Substitutions in a minibinder against a Brachyspira DUF2147 protein

A methionine on a loop of the target, a DUF2147 domain-containing protein from Brachyspira, is the landmark of this site. In the starting model, a 67-residue minibinder gathers several side chains around it and lays its first helix across the neighbouring strands. All structures and binding outcomes described here are computed, and none has been measured.

Target sequence: MKKNILLIIFTLLFASSVYAANNAKDAEGFWAMPEKPKGRMKTVKIIVIDNKVYAYAVELRDNIKSTLDIHNPNKSLRDKELIGLIFIYDIVFENGQWTTGRIYHTDQGSTYYANINLTEDKNTLLLKASLDKSGMVGATVKWRRLSKEESSKYNDIPINKLRTVEGKGI

Starting binder: DDAIEVLKRFMGDFFGDDDAEITIYKKEARQLVKEFAKEAKDLDPEDRKKAIKELAKKIEKLADDDD

The predicted pose of the binder on its target:
């Protein structure tokens, strides 16, 4: 009896702690993608509007061949800048969790499924990109949260200047 | 193995290098990725995009059949 009660209490407290540790806006902020020079995006801003999570590039890597969305499935959008492109979307915060959304791969012009989570200290974003909605085949990377000092150099991009992969506003 | 390298190549632009943690659940999914890797090795980029879309459909079907 005592052992089973302790296990149940520990399990409930642990699950409740994880549930209570995250709010929708905890993902907001500026994030550094891994320092290895693959892809064209370097720094990402995440915003949350009505429990919906959006991520967009605010800084590109040095020595890239193009700052444009040159592989977009829609040829008419291939002259649009990568800065301000919302490339993670459809993530909604529900029941204490971020739901599965989408991630647009700018160098392939392809869209995959995205899942995010935070470490306990909320300074590392765990991003999983997967081929399937359930996450059976995919890859997970870590993004580091920028400090206030590190992020002070980025100007705000007004929300009405952000665009989706389809070339629309949010 | 070849499945891991294929996933890193197609998804690696978000991940940088070998530090990404690859997930392939179930041997059936791993087999599908291995078959894809053999077929996609010599494809040009346009045909490779088509092939990975087909792989994604097969993986999605596999996940649905288990539920």
């Amino acid at each position: 009896m005592k052992k089973n009660i302790l296990l149940i209490i520990f399990t409930l407290l642990f699950a409740s702690s994880v549930y209570a540790a995250n709010n929708a806006k905890d993902a907001e902020g500026f994030w550094a993608m891994p320092e290895k020079p693959k892809g064209r995006m370097k720094t990402v801003k995440i915003i949350v509007i009505d429990n919906k999570v959006y991520a967009y590039a605010v800084e590109l890597r040095d020595n890239i061949k193009s700052t444009l969305d040159i592989h977009n499935p829609n040829k008419s959008l291939r002259d649009k800048e990568l800065i301000g492109l919302i490339f993670i979307y459809d993530i909604v915060f529900e029941n204490g969790q971020w739901t599965t959304g989408r991630i647009y791969h700018t160098d392939q012009g392809s869209t995959y499924y995205a899942n995010i989570n935070l470490t306990e200290d909320k300074n590392t974003l765990l991003l999983k990109a997967s081929l399937d909605k359930s996450g059976m085949v995919g890859a997970t990377v870590k993004w580091r949260r920028l400090s206030k000092e590190e992020s002070s150099k980025y100007n705000d991009i007004p929300i009405n200047k952000l665009r989706t992969v389809e070339g629309k506003g949010i | 193995d070849d499945a891991i390298e294929v996933l890193k190549r197609f998804m690696g632009d978000f991940f940088g290098d070998d530090d990404a943690e690859i997930t392939i659940y179930k041997k059936e999914a791993r087999q599908l990725v291995k078959e894809f890797a053999k077929e996609a090795k010599d494809l040009d980029p346009e045909d490779r995009k088509k092939a990975i879309k087909e792989l994604a459909k097969k993986i999605e079907k596999l996940a649905d059949d288990d539920d």

Each mutant carries one binder substitution and is compared with the baseline, the best design so far.

(1) Changing aspartate 13 to serine, in the first helix, leaves predicted binding about the same. Aspartate rests against target Gly39 and His105, close to the like charge of Asp107. Serine removes that charge but only grazes the target, so the two effects may cancel.

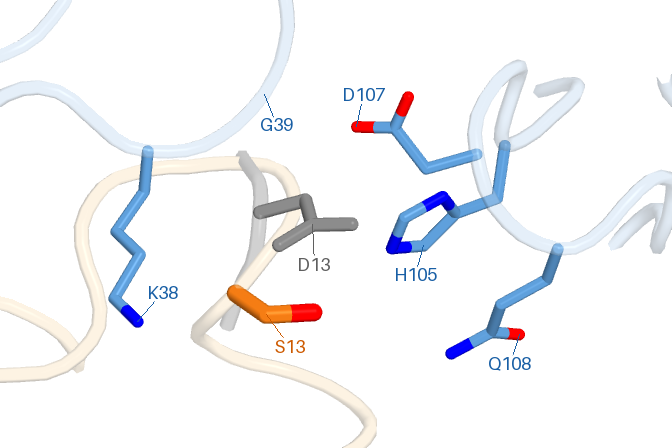
Aspartate 13 to serine near target Gly39, His105 and Asp107, with the old side chain gray, the new one orange and target residues blue. In every panel, a dashed line is a polar contact in that particular model; a bond that most other predictions lack is treated as absent in the text.

(2) Aspartate 66 to glutamate, in the third helix, makes no appreciable difference to the modelled interaction. The charge is conserved, and neither side chain keeps a steady contact with the target.

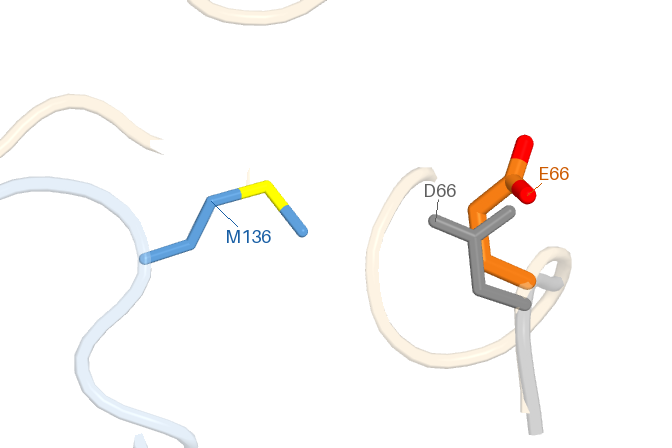
Aspartate 66 to glutamate, shown with target Met136.

(3) Isoleucine 59 to tyrosine, also in the third helix, brings a large predicted loss. Isoleucine fits against target Asp132, Met136 and Val137. The mutant cannot be placed reliably, so its contacts are unknown, but the ring is plausibly too bulky for this space.

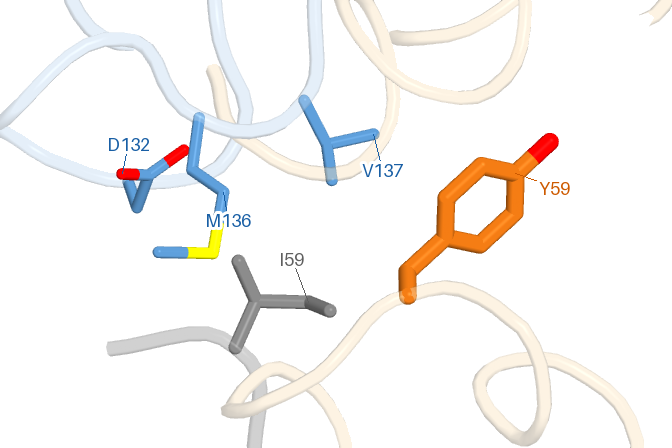
Isoleucine 59 to tyrosine, laid onto the earlier design's pose beside target Asp132, Met136 and Val137.

(4) With phenylalanine 14 changed to tryptophan in the first helix, predicted binding holds steady. The larger ring keeps target Ile103 and His105 and trades Phe87 for Tyr112 and Ala129. This patch apparently accepts either aromatic residue, and the baseline retains phenylalanine.

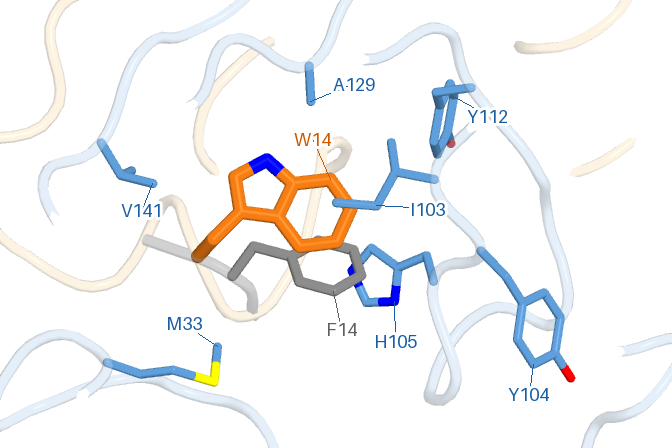
Phenylalanine 14 to tryptophan among target Ile103, His105, Tyr112 and Ala129.

(5) The mutant with phenylalanine 15 changed to leucine, at the end of the first helix, is predicted to bind better and becomes the baseline. Of the ring's partners, target Ala129, Ala139 and Val141, leucine keeps only Val141. However, binder Phe14 now reaches target Met41, and binder Asp17 meets Pro34 and Val141. The smaller side chain may let its neighbours settle closer.

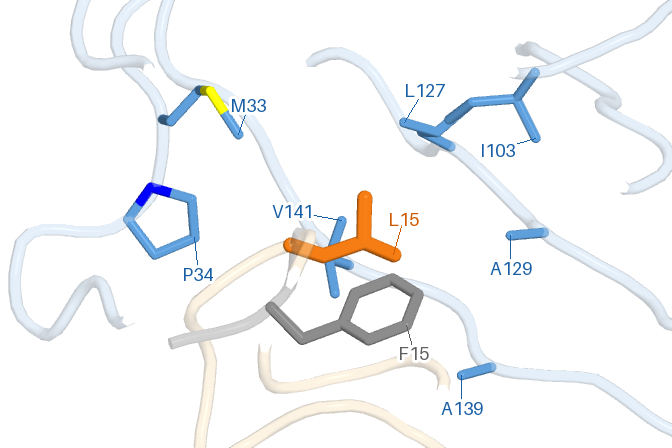
Phenylalanine 15 to leucine beside target Ala129, Ala139 and Val141.

(6) The modelled interaction gets weaker when methionine 11, in the first helix, is changed to tyrosine. Methionine lies against target Tyr112, Ala129, Ser130 and Leu131. Tyrosine keeps Ala129 but shifts to Gly138 and Ala139, hydrogen bonding to the Val137 backbone, while binder Asp17 loses its new contacts. Satisfying the hydroxyl may draw the side chain away from useful packing.

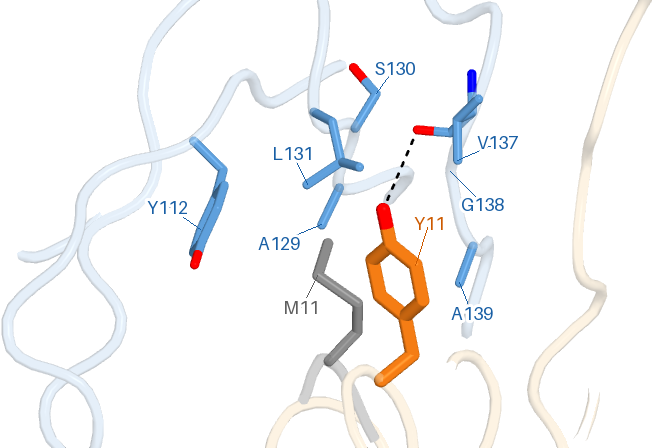
Methionine 11 to tyrosine among target Tyr112, Ala129, Leu131 and Val137.

(7) Isoleucine 52 to lysine, in the third helix, produces a predicted loss. Lysine gives up a hydrophobic contact with target Leu131 and hydrogen bonds to Gln108 and Tyr112, while the backbone of binder Phe10 loses its bond to target His105. The new polar contacts seem not to repay the disturbance.

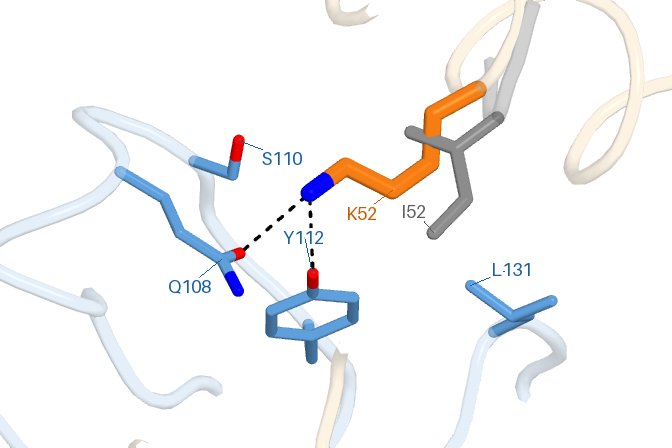
Isoleucine 52 to lysine near target Gln108, Tyr112 and Leu131.

(8) Changing isoleucine 24 to glutamine, in the binder's strand, makes the modelled interaction much weaker. Both residues only brush target Met136, and isoleucine also brushes Val137. Yet the backbone hydrogen bond between binder Tyr25 and target Met136 disappears, suggesting that isoleucine helps hold the strand in position for pairing.

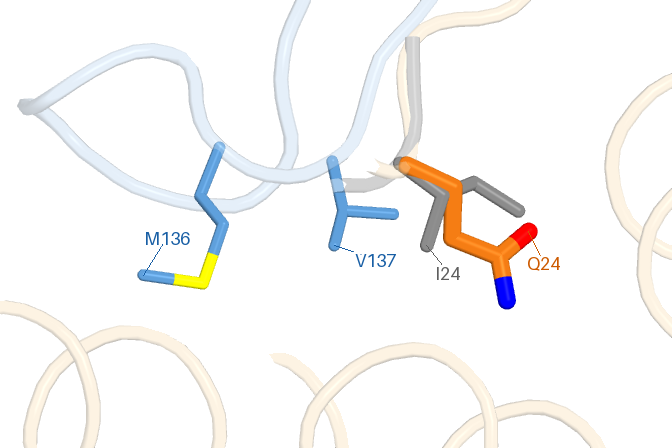
Isoleucine 24 to glutamine beside target Met136 and Val137.

(9) With isoleucine 59 changed to leucine, the binder is predicted to bind worse. Leucine preserves the third helix's contacts with target Asp132, Met136 and Val137 and adds Leu131, so these contacts do not explain the loss. Together with the tyrosine mutant, it suggests a position sensitive to shape as well as size.

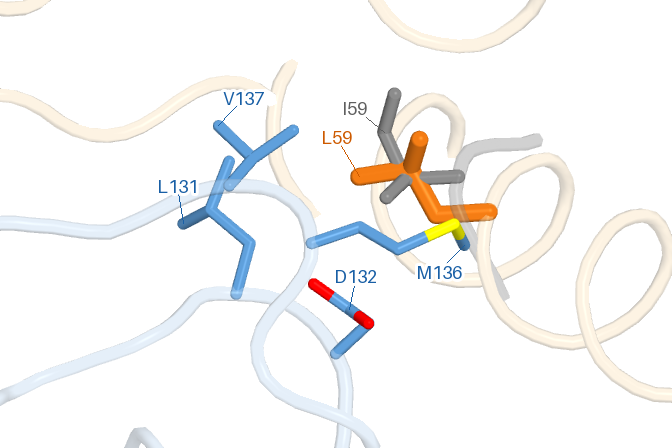
Isoleucine 59 to leucine among target Leu131, Asp132, Met136 and Val137.

(10) A large predicted loss follows from leucine 62 to phenylalanine, in the third helix. Both side chains lie against target Met136, leaving no evident cause in the contacts. The rigid ring may fit poorly among the binder residues surrounding that methionine.

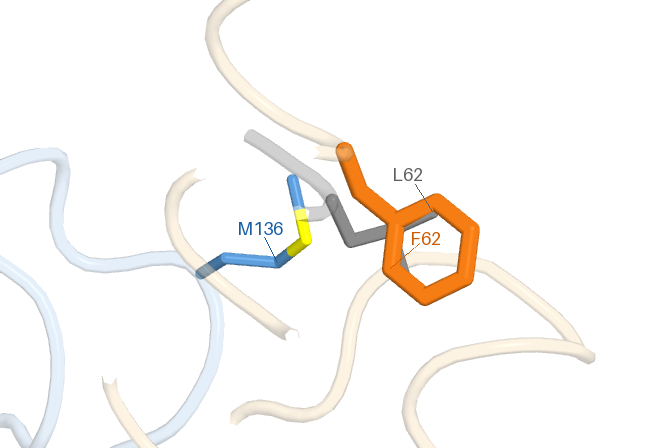
Leucine 62 to phenylalanine beside target Met136.

(11) Alanine 56 to leucine, in the same helix, weakens the modelled interaction. Leucine keeps target Leu131 and adds Tyr112, but binder Lys49 loses its hydrogen bond to the target's Gln108 backbone and approaches the like charge of Arg78. The added bulk probably nudges the helix out of place.

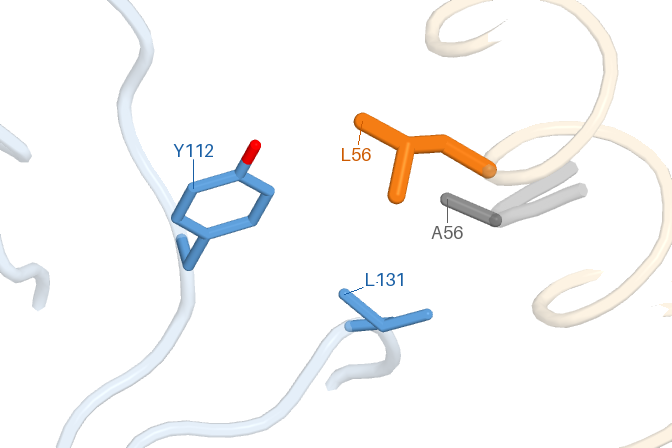
Alanine 56 to leucine near target Tyr112 and Leu131.

(12) Predicted binding is essentially unchanged by phenylalanine 10 to tyrosine, in the first helix. The residue's backbone hydrogen bond to target Gln108 persists, while that to His105 is lost. The hydroxyl finds no target partner and appears to be merely tolerated, so the baseline keeps phenylalanine.

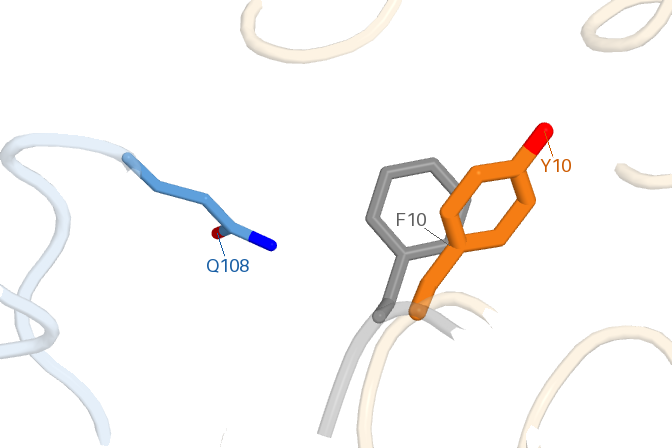
Phenylalanine 10 to tyrosine beside target Gln108.

(13) Methionine 11 to phenylalanine gives a predicted gain and is carried forward, joining Leu15 in the baseline. The ring keeps target Tyr112, Ala129, Ser130 and Leu131 and extends to His105, Gly138 and Ala139. Binder Phe10 also settles against target His105, Gln108 and Tyr112. Since tyrosine fares worse here, the pocket seems to suit a ring without a hydroxyl.

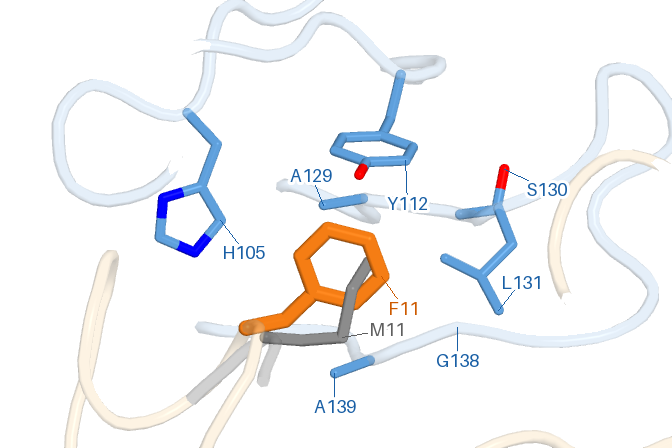
Methionine 11 to phenylalanine among target His105, Tyr112, Ala129, Leu131 and Ala139.

(14) When phenylalanine 14 is changed to threonine, the binder is predicted to bind far worse. In this baseline the ring spans target Met41, Phe87 and Ile103 through Thr106, whereas threonine holds only His105, with a hydrogen bond. As tryptophan is tolerated, broad hydrophobic coverage is the likely requirement.

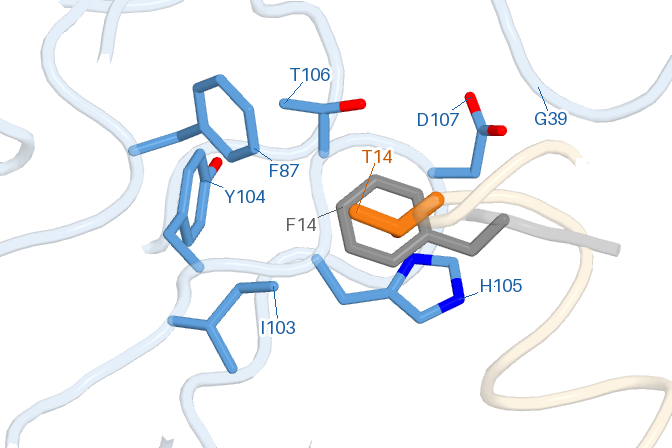
Phenylalanine 14 to threonine near target Phe87, Ile103 and His105.

(15) Tyrosine 25 to lysine, in the loop after the binder's strand, is neutral for predicted binding. Lysine nears the like charge of target Lys128, but still leans on Met136 and keeps the backbone hydrogen bond to it. The main chain seems to matter more than the ring, and the baseline is unchanged.

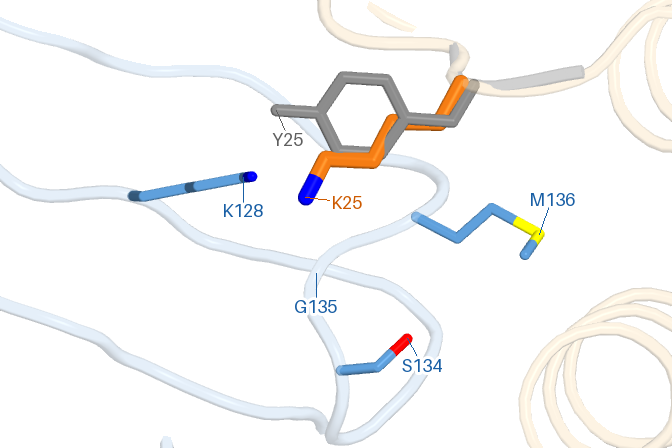
Tyrosine 25 to lysine near target Lys128 and Met136.

(16) Leucine 55 to threonine, in the third helix, yields neither a clear predicted gain nor a loss, and is not adopted. Threonine loses touch with target Leu131, which other binder residues also cover, perhaps making this contact dispensable.

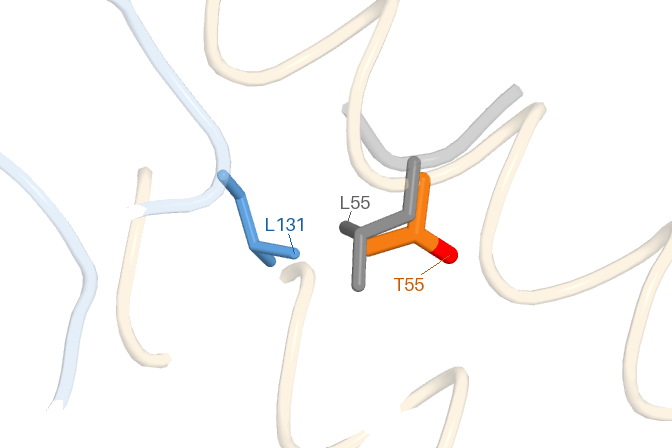
Leucine 55 to threonine beside target Leu131.

The best design is mutant 13, which combines phenylalanine 15 to leucine with methionine 11 to phenylalanine. It has a confidently modelled interface and is predicted to bind far better than the starting binder.

Final binder: DDAIEVLKRFFGDFLGDDDAEITIYKKEARQLVKEFAKEAKDLDPEDRKKAIKELAKKIEKLADDDD

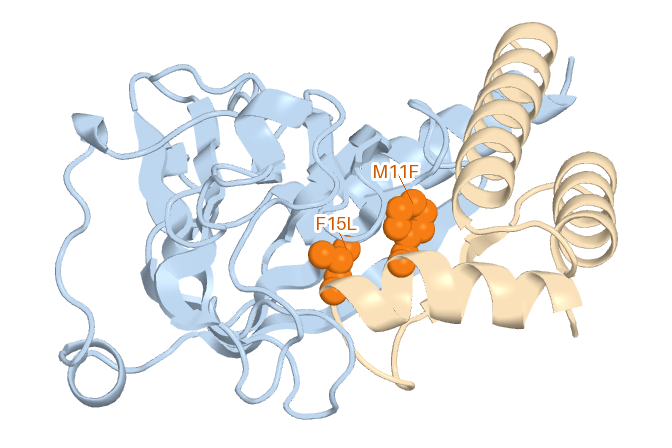
The final complex, with the target pale blue, the binder pale orange and the substituted side chains as orange spheres.

The predictions favor a hydrophobic first helix across the target's strands: phenylalanine at binder position 11 against target Tyr112 and Ala129, a large aromatic at 14 over Ile103 and His105, and leucine at 15 beside Val141. They also favor backbone pairing with target Met136, Gly138 and Thr140, apparently supported by binder Ile24. In the third helix, binder Ile52 and a small Ala56 suit the region of target Leu131, while Ile59 and Leu62 enclose Met136. Binder positions 10, 13, 25, 55 and 66 tolerate the substitutions tried. The changes to avoid are added bulk at 56, 59 or 62, even altered branching at 59, and polar groups at 11, 14, 24 or 52, where new hydrogen bonds, when they form, do not make up for the packing lost in the models.